# Notebook: a minibinder for the RNA polymerase beta-subunit of Treponema primitia

Target, which may be one domain of the full protein: MNDSVYKSHGYEGRDEYLENLADDYGVDSMIINAIAEMLGPDEDFDGLLSDLEDFEYFGLLDDFRKKGEAVNGN

Starting minibinder, the first baseline: QSILELFLAAFQNPELLKKLLRELRKYDIDELIKAISETGDEKVAKFVKYRAEQYKKKKPPYRRLIKYLFAAVAIVYLSQ

Folding the sequences together gives this model.
């Protein structure tokens, strides 16, 4: 997967995309990067998104919240 | 005999992770759910049960399902 897929979604590249996800969920970017690395870049717009939504729902992201950050609750 | 300990060791070594994911294809999803329950984390167990039920409805590629489940295990270990 190359930069063109991220640009088609409005991002300069993968790093900006993942940083934006971390901001959306209010978590340290370390956890987003770890999950993304385990799943691989071909999941960035598929399994990564579905995992993060489910992780949030089941409370798996709770320990990684930045203090004072709102959850991306939809 | 902890599959969780094997996964965590493989997390530090990408070659071992690939081998572990290949070996996990040999197990039925119910066997994997049982092994992951060894974490003792209720949040992970609920997540895994939910994804197993979704798998039975949609039947995604098995290798992808395994990755999704073990990402949750890694999150629990990173939280410690």
């Amino acid at each position: 997967m190359n930069d063109s897929v991220y640009k088609s979604h409005g991002y300069e590249g993968r790093d900006e995309y993942l940083e934006n996800l971390a901001d959306d969920y209010g978590v340290d970017s370390m956890i987003i990067n770890a999950i993304a690395e385990m799943l691989g870049p071909d999941e960035d717009f598929d399994g990564l998104l579905s995992d993060l939504e489910d992780f949030e729902y089941f409370g798996l992201l709770d320990d990684f919240r930045k203090k004072g950050e709102a959850v991306n609750g939809n | 005999q902890s599959i969780l300990e094997l996964f965590l060791a493989a997390f530090q070594n990408p070659e071992l992770l690939k081998k572990l994911l290949r070996e996990l294809r040999k197990y039925d999803i119910d066997e994997l759910i049982k092994a992951i329950s060894e974490t003792g984390d209720e949040k992970v167990a609920k997540f895994v049960k939910y994804r197993a039920e979704q798998y039975k409805k949609k039947k995604p590629p098995y290798r992808r399902l395994i990755k999704y489940l073990f990402a949750a295990v890694a999150i629990v270990y990173l939280s410690q």

All structures here are predictions, and each effect was computed by comparing how a structure prediction model scored the interfaces; nothing was measured.

## K67G

The first variant replaced Lys67, on the binder's helix 5, with glycine, and it was predicted to be harmful. In the baseline, Lys67 formed a hydrogen bond to the backbone of the target's Leu39 and a salt bridge with the target's Glu43. Gly67 has no side chain to do either, which probably accounts for the loss. The variant's own pose was too uncertain to show what replaced those contacts. Lys67 stayed.

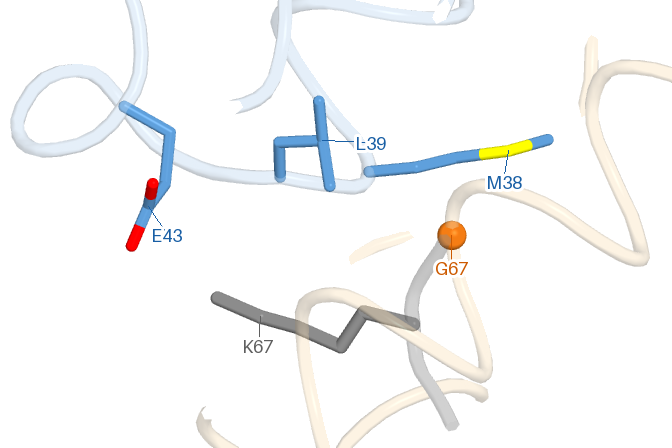
Close-up of K67G, with the old side chain in gray, the new one in orange and the target's Met38, Leu39 and Glu43 in blue. Here and below, any dashes link polar atoms that lie close in one sampled model; the discussion ignores those that don't recur across predictions.

## R51F

Here Arg51, on helix 4, became phenylalanine. The variant was expected to be a far weaker binder. Arg51 had made salt bridges with the target's Asp51 and Asp54, along with hydrogen bonds to the side chain and backbone of Ser50. Phenylalanine carries no charge, so it could not answer the two acidic residues, a likely reason for so large a drop. No reliable placement of Phe51 emerged. The baseline was unchanged.

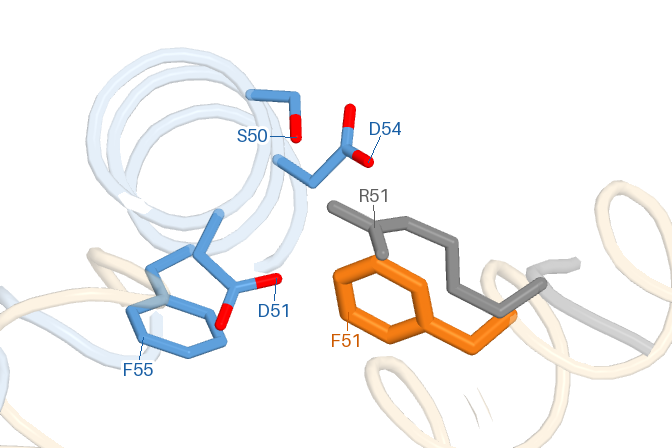
Close-up of R51F, the variant laid onto the earlier design's pose, with the target's Ser50, Asp51, Asp54 and Phe55.

## D41S, K43R and F47L

This variant combined three substitutions: D41S in a loop, and K43R and F47L on helix 4. Together they were expected to reduce affinity greatly. Asp41 had only grazed the target's Leu60. Lys43 had done more, with a hydrogen bond to the backbone of Gly59, a salt bridge with Asp62 and packing against Gly59 and Leu60. Phe47 had sat against Asp54, Phe55, Phe58 and Leu60. Leucine lacks the aromatic ring that filled this site, which may have contributed, but the three effects cannot be separated, and the variant's pose was not dependable. All three substitutions were dropped.

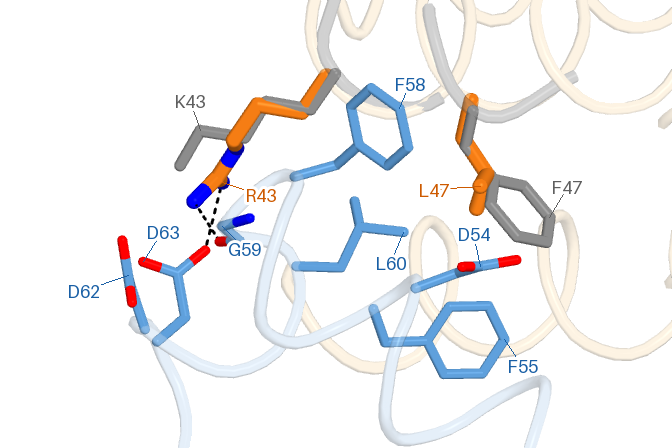
Close-up of K43R and F47L, with the target's Asp54, Phe55, Phe58, Gly59, Leu60, Asp62 and Asp63.

## F47L, R51Q and I75V

F47L was tried again, now with R51Q on the same helix and I75V on helix 5. The combined effect was predicted to be negative, though less severe than that of the previous variant. Phe47 and Arg51 had their earlier roles, against the hydrophobic patch and the acidic pair. Ile75 had nestled among the target's Ile35, Phe55, Leu60 and Phe64. Glutamine is neutral and cannot keep Arg51's salt bridges, a plausible part of the cost. No trustworthy pose was available to apportion the rest, and the baseline stood.

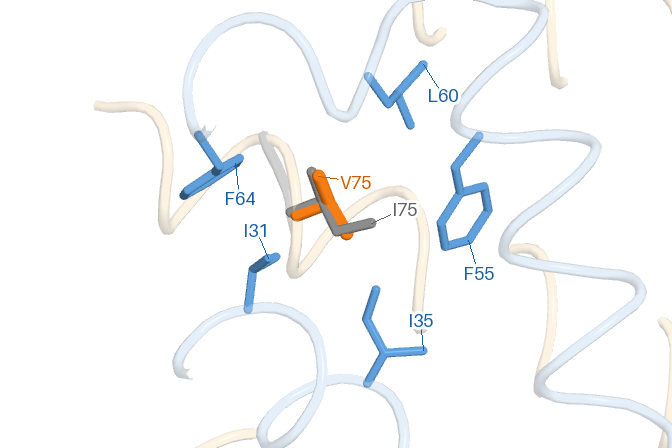
Close-up of I75V, with the target's Ile31, Ile35, Phe55, Leu60 and Phe64.

## F70M

Phe70, on helix 5, was replaced with methionine, and the variant was predicted to bind far more tightly. Phe70 had made no lasting contact with the target, and Met70 only brushed Met38. The other changes were mixed: Ile75 and Leu78 both gained packing against the target's Ile31, while Arg51 lost its hydrogen bonds to Ser50 and Ala74 its contact with Met38. Methionine's slimmer, more flexible side chain may have let the helix settle better, but the contacts do not fully explain so large a gain. F70M was carried forward into the new baseline.

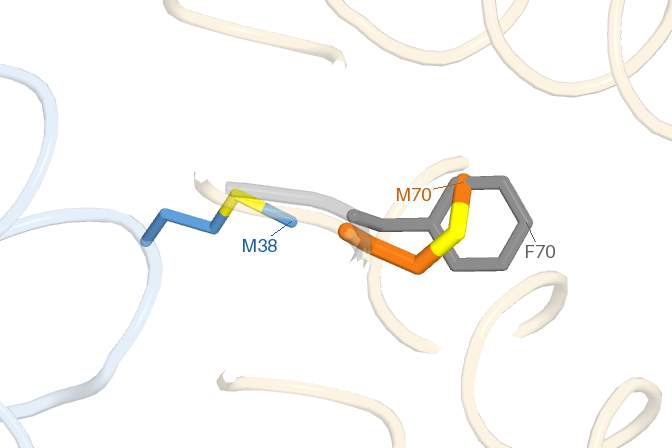
Close-up of F70M, with the target's Met38.

## A71R

Next, Ala71, the neighbor of Met70 on helix 5, became arginine. This was predicted to be severely harmful. Ala71 had rested against the target's Phe55. Arginine is long and charged, and probably suited neither the space nor the hydrophobic surroundings. The variant gave no pose firm enough to read contacts from, so Ala71 was kept.

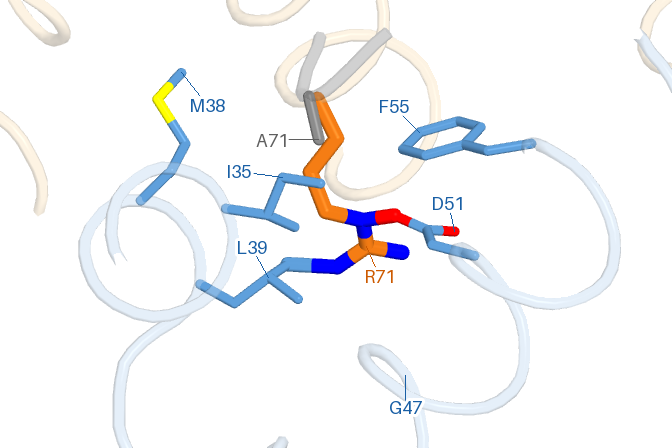
Close-up of A71R, with the target's Ile35, Met38, Leu39, Gly47, Asp51 and Phe55.

## F11V, F47Y and I75V

Three substitutions were made together: F11V on helix 1, F47Y on helix 4 and I75V on helix 5. The variant was expected to be a stronger binder. Phe11 had no lasting contact in this baseline, and Val11 touched Met38 only lightly. Tyr47 kept all of Phe47's packing, against Asp54, Phe55, Phe58 and Leu60, and added a hydrogen bond to the target's Asp51. Val75 held the same four neighbors as Ile75: Ile31, Ile35, Phe55 and Leu60.

Elsewhere, Pro14 gained contact with Glu37, and Lys67 and Ala71 with Leu39, while Lys67 and Tyr68 lost their polar links to Glu43. The added hydroxyl at position 47 is a reasonable candidate for the gain, but no variant isolated it. All three substitutions joined the baseline.

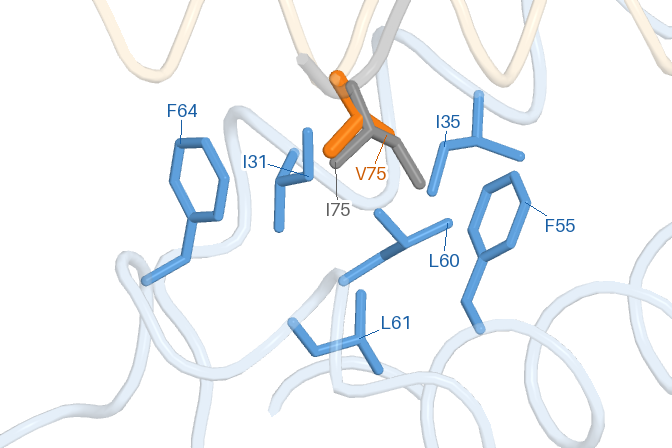
Close-up of I75V, with the target's Ile31, Ile35, Phe55, Leu60, Leu61 and Phe64.

## D41N

The loop residue Asp41 was changed to asparagine, which was predicted to be harmless, with no real gain or loss. Asp41 had made only marginal contact with the target's Leu60, and Asn41 made none that lasted. Lys43 also lost its packing on Leu60, and Ala71 its packing on Leu39 and Phe55, without a visible penalty. Losing a charge probably mattered little where the side chain did so little. The baseline kept Asp41.

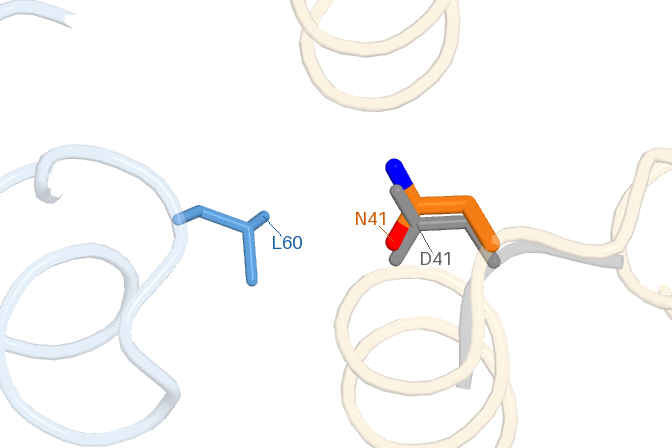
Close-up of D41N, with the target's Leu60.

## P14N, Y47W and A71L

This variant joined P14N on helix 2, Y47W on helix 4 and A71L on helix 5. It was predicted to bind far more weakly. Pro14 had packed against the target's Glu37 and Met38. Tyr47 had combined its hydrogen bond to Asp51 with packing on Asp54, Phe55, Phe58 and Leu60. Ala71 had fitted among Ile35, Leu39 and Phe55. Tryptophan and leucine are both bulkier than the residues they replaced, so crowding is a possible cause, but the pose was unclear and no single substitution can be blamed. None was kept.

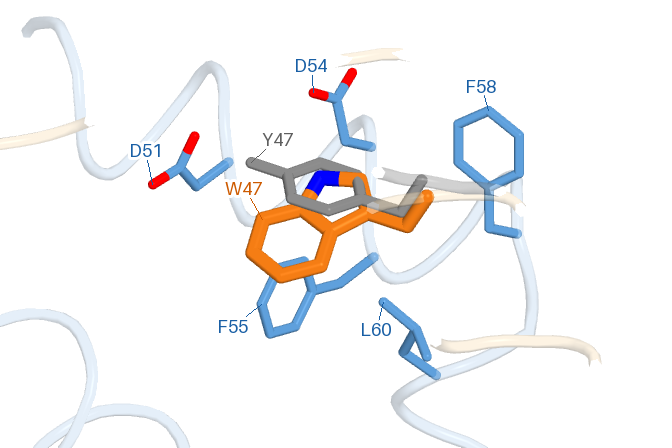
Close-up of Y47W, with the target's Asp51, Asp54, Phe55, Phe58 and Leu60.

## K43L, Y47L and Y68H

Leucine replaced both Lys43 and Tyr47 on helix 4, and histidine replaced Tyr68 on helix 5. The predicted effect was strongly negative. Lys43 had been bound to the backbone of Gly59 and paired with Asp62, Tyr47 had made its hydrogen bond to Asp51, and Tyr68 had packed on Leu39, Gly47 and Asp51. Leucine can offer neither the charge nor the hydrogen bonds, which may explain part of the loss. The share due to each substitution is unknown, as the model gave no convincing pose. The baseline was retained.

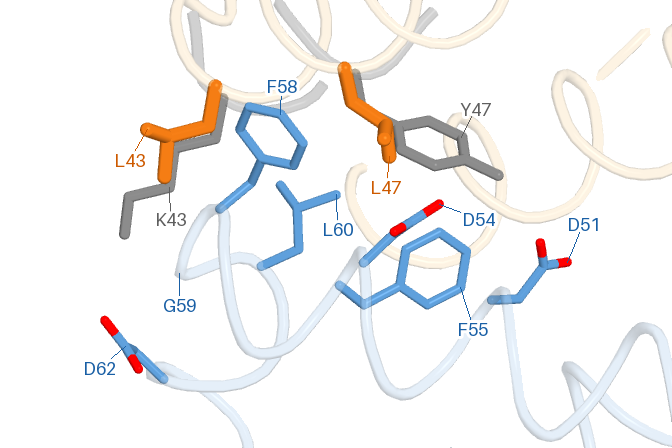
Close-up of Y47L and K43L, with the target's Asp51, Asp54, Phe55, Phe58, Gly59, Leu60 and Asp62.

## V11Y

Val11, on helix 1, was changed to tyrosine, and affinity was expected to fall sharply. The contact at the site itself grew: Val11 had only skimmed the target's Met38, while Tyr11 packed firmly against it. The costs lay nearby, where Pro14 lost Glu37, Leu17 lost Met38 and Ala71 lost Leu39. The larger ring may have pushed its neighbors out of place. Val11 remained.

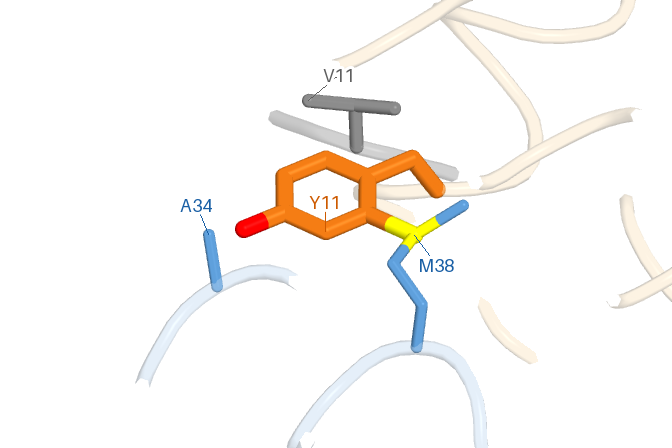
Close-up of V11Y, with the target's Ala34 and Met38.

## R64F

Phenylalanine took the place of Arg64 on helix 5, a change predicted to be neutral. Arg64 had made salt bridges with the target's Glu43 and Asp46, whereas Phe64 touched Glu43 only faintly. Val11 and Ala71 gained packing on Met38, while Leu17 lost its own contact there and Lys43 lost its links to Gly59 and Leu60. These salt bridges seem to have added little on balance, unlike those of Arg51. Arg64 stayed in the baseline.

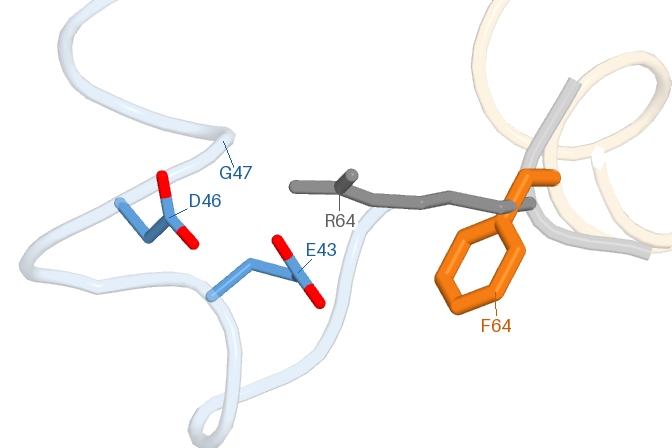
Close-up of R64F, with the target's Glu43, Asp46 and Gly47.

## Y50E

Tyr50, on helix 4, was replaced with glutamate, and the variant was predicted to be a far weaker binder. Tyr50 had packed against the target's Asp54 and Phe58. Glutamate would bring a negative charge toward Asp54, so repulsion is a likely cause. Its pose could not be modelled with confidence. The baseline did not change.

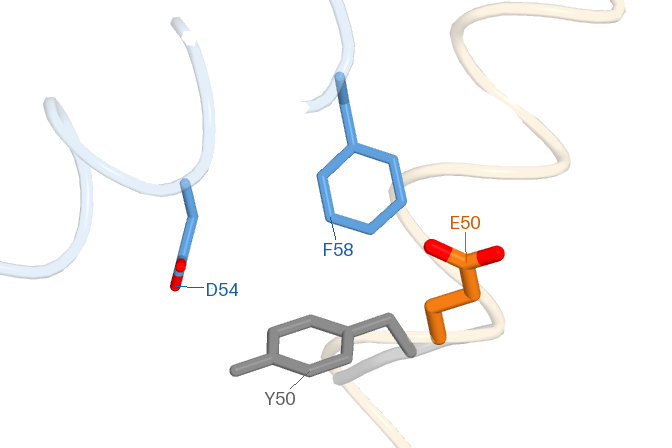
Close-up of Y50E, the variant laid onto the earlier design's pose, with the target's Asp54 and Phe58.

## V75M

Val75, on helix 5, became methionine, with essentially no change in predicted affinity. Val75 had packed on the target's Ile31, Ile35, Phe55 and Leu60. Met75 kept the first three and exchanged Leu60 for Phe64. Lys43 lost its contacts with Gly59 and Leu60, and Ala71 lost Leu39. One hydrophobic side chain appears to have stood in adequately for another. Val75 was kept.

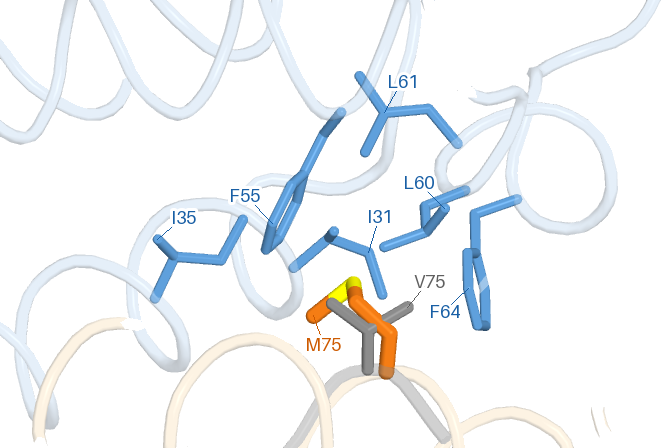
Close-up of V75M, with the target's Ile31, Ile35, Phe55, Leu60, Leu61 and Phe64.

## I36A, K67G and A71R

I36A on helix 3 was combined with K67G and A71R on helix 5, and the set was predicted to be harmful. Position 36 had no lasting target contact before or after. Gly67 lost Lys67's packing on Leu39 and its hydrogen bond to that residue's backbone. Arg71 formed a salt bridge with the target's Asp51 and packed on Met38, Leu39 and Asp51, but gave up Ala71's contacts with Ile35 and Phe55. Tyr47 also lost its hydrogen bond to Asp51. The new salt bridge evidently did not offset the combined losses. The baseline stood.

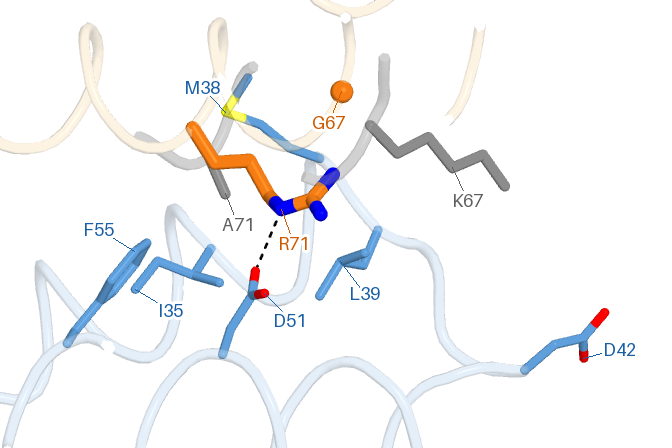
Close-up of A71R and K67G, with the target's Ile35, Met38, Leu39, Asp42, Asp51 and Phe55.

## L17I, Y50Q and Y68E

This variant carried L17I on helix 2, Y50Q on helix 4 and Y68E on helix 5. Its predicted affinity was about level with the baseline's. Ile17 kept Leu17's packing on the target's Met38. Gln50 held on to Phe58 but lost Asp54. Glu68 lost Leu39 and Gly47 and placed its negative charge near Asp51. Neutral glutamine may be easier to accommodate beside Asp54 than glutamate, though offsetting effects within the trio cannot be excluded. None of the three was adopted.

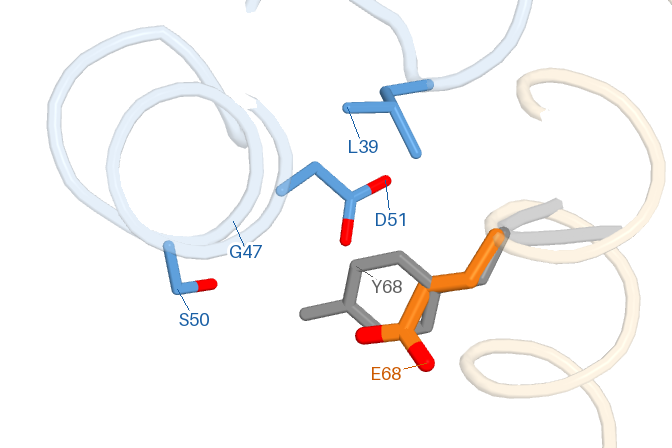
Close-up of Y68E, with the target's Leu39, Gly47, Ser50 and Asp51.

## L17K

Leu17, on helix 2, was replaced with lysine, and the substitution was predicted to be helpful. Leu17 had packed on the target's Met38. Lys17 preserved that packing and added hydrogen bonds to the backbone of Glu37 and Met38. Gaining polar contacts without giving up the hydrophobic one is the likely benefit. L17K entered the baseline.

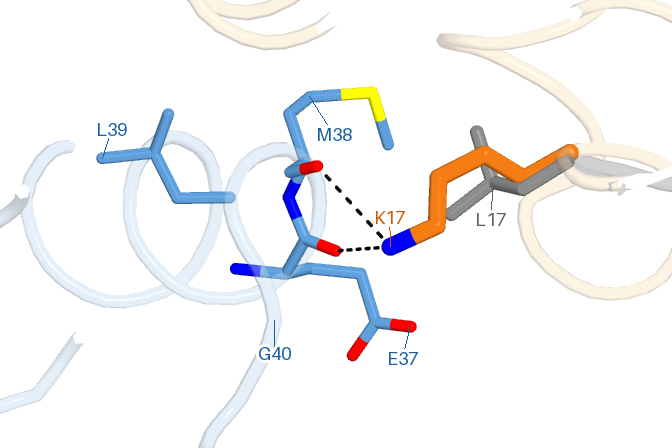
Close-up of L17K, with the target's Glu37, Met38, Leu39 and Gly40.

## A71R, on the updated baseline

Ala71 was again changed to arginine, this time alone beside Lys17. The variant was expected to show a severe loss of affinity. Arg71 again paired with the target's Asp51 and packed on Met38 and Leu39, but Ala71's contacts with Ile35 and Phe55 were gone. Pro14 lost Glu37 and Met38, and Lys17 lost its hydrogen bond to the backbone of Glu37. A long, charged side chain seems a poor exchange for a small one in this hydrophobic spot. Ala71 was retained.

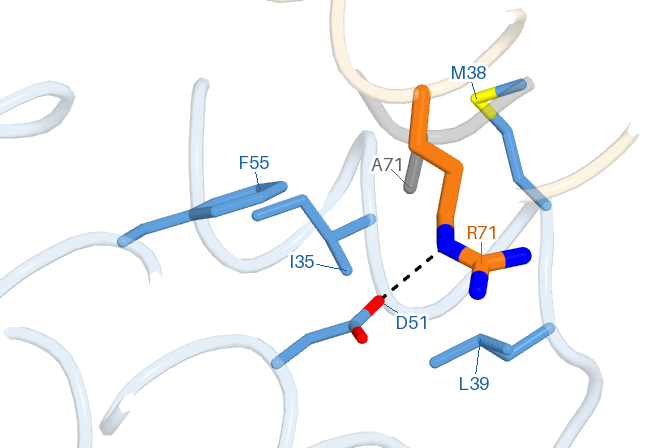
Close-up of A71R, with the target's Ile35, Met38, Leu39, Asp51 and Phe55.

## A10F

Ala10, on helix 1, became phenylalanine, and the variant was predicted to bind more weakly. Ala10 had lightly touched the target's Met38, and Phe10 packed fully against it. Ala71 and Ala74 also gained Met38, and Ala72 gained Phe55. Against this, Pro14 lost Glu37 and Met38, and Val44 lost Leu60. The added bulk may have disturbed the fit nearby. Ala10 stayed.

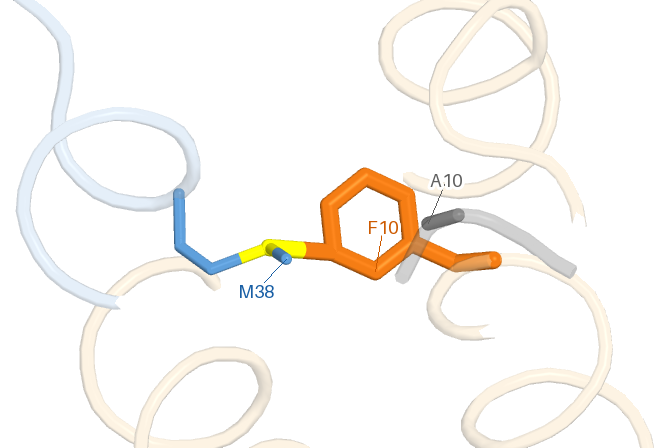
Close-up of A10F, with the target's Met38.

## The resulting design

The best design was therefore the baseline carrying F11V, L17K, F47Y, F70M and I75V. It was predicted to bind far more tightly than the starting design, with a confidently modelled interface.

Final sequence: QSILELFLAAVQNPELKKKLLRELRKYDIDELIKAISETGDEKVAKYVKYRAEQYKKKKPPYRRLIKYLMAAVAVVYLSQ

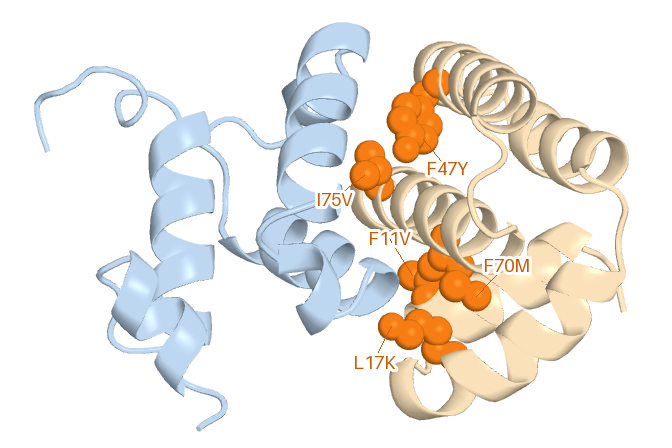
The whole final complex, with the target in pale blue, the binder in pale orange and the side chains that differ from the start as orange spheres.

## What this target wants from a binder

The predictions favor a helix 4 that meets both the target's hydrophobic patch and its acids. Position 47 favors an aromatic side chain that fills the space by Phe55, Phe58 and Leu60. Tyrosine can also reach Asp51, while leucine and tryptophan appeared only in losing combinations. Position 51 favors arginine, facing Asp51 and Asp54. Position 50 should avoid glutamate; glutamine was tolerated, but only within a trio. Lysine at 43 looks worth keeping, though its replacements were never tested alone.

On helix 5, position 71 favors small alanine and disfavors arginine, even when arginine gains a salt bridge. Position 75 accepts valine or methionine among hydrophobic neighbors. Methionine at 70 had a large predicted benefit that its contacts explain poorly. Lysine is favored over glycine at 67, whereas the salt bridges of Arg64 seem dispensable.

Near Met38, lysine at 17 is favored for joining packing with backbone hydrogen bonds. Large aromatic side chains at 10 and 11 are best avoided: both gained contact with Met38, yet both were predicted to weaken binding. A new contact is worth having only if its neighbors keep theirs.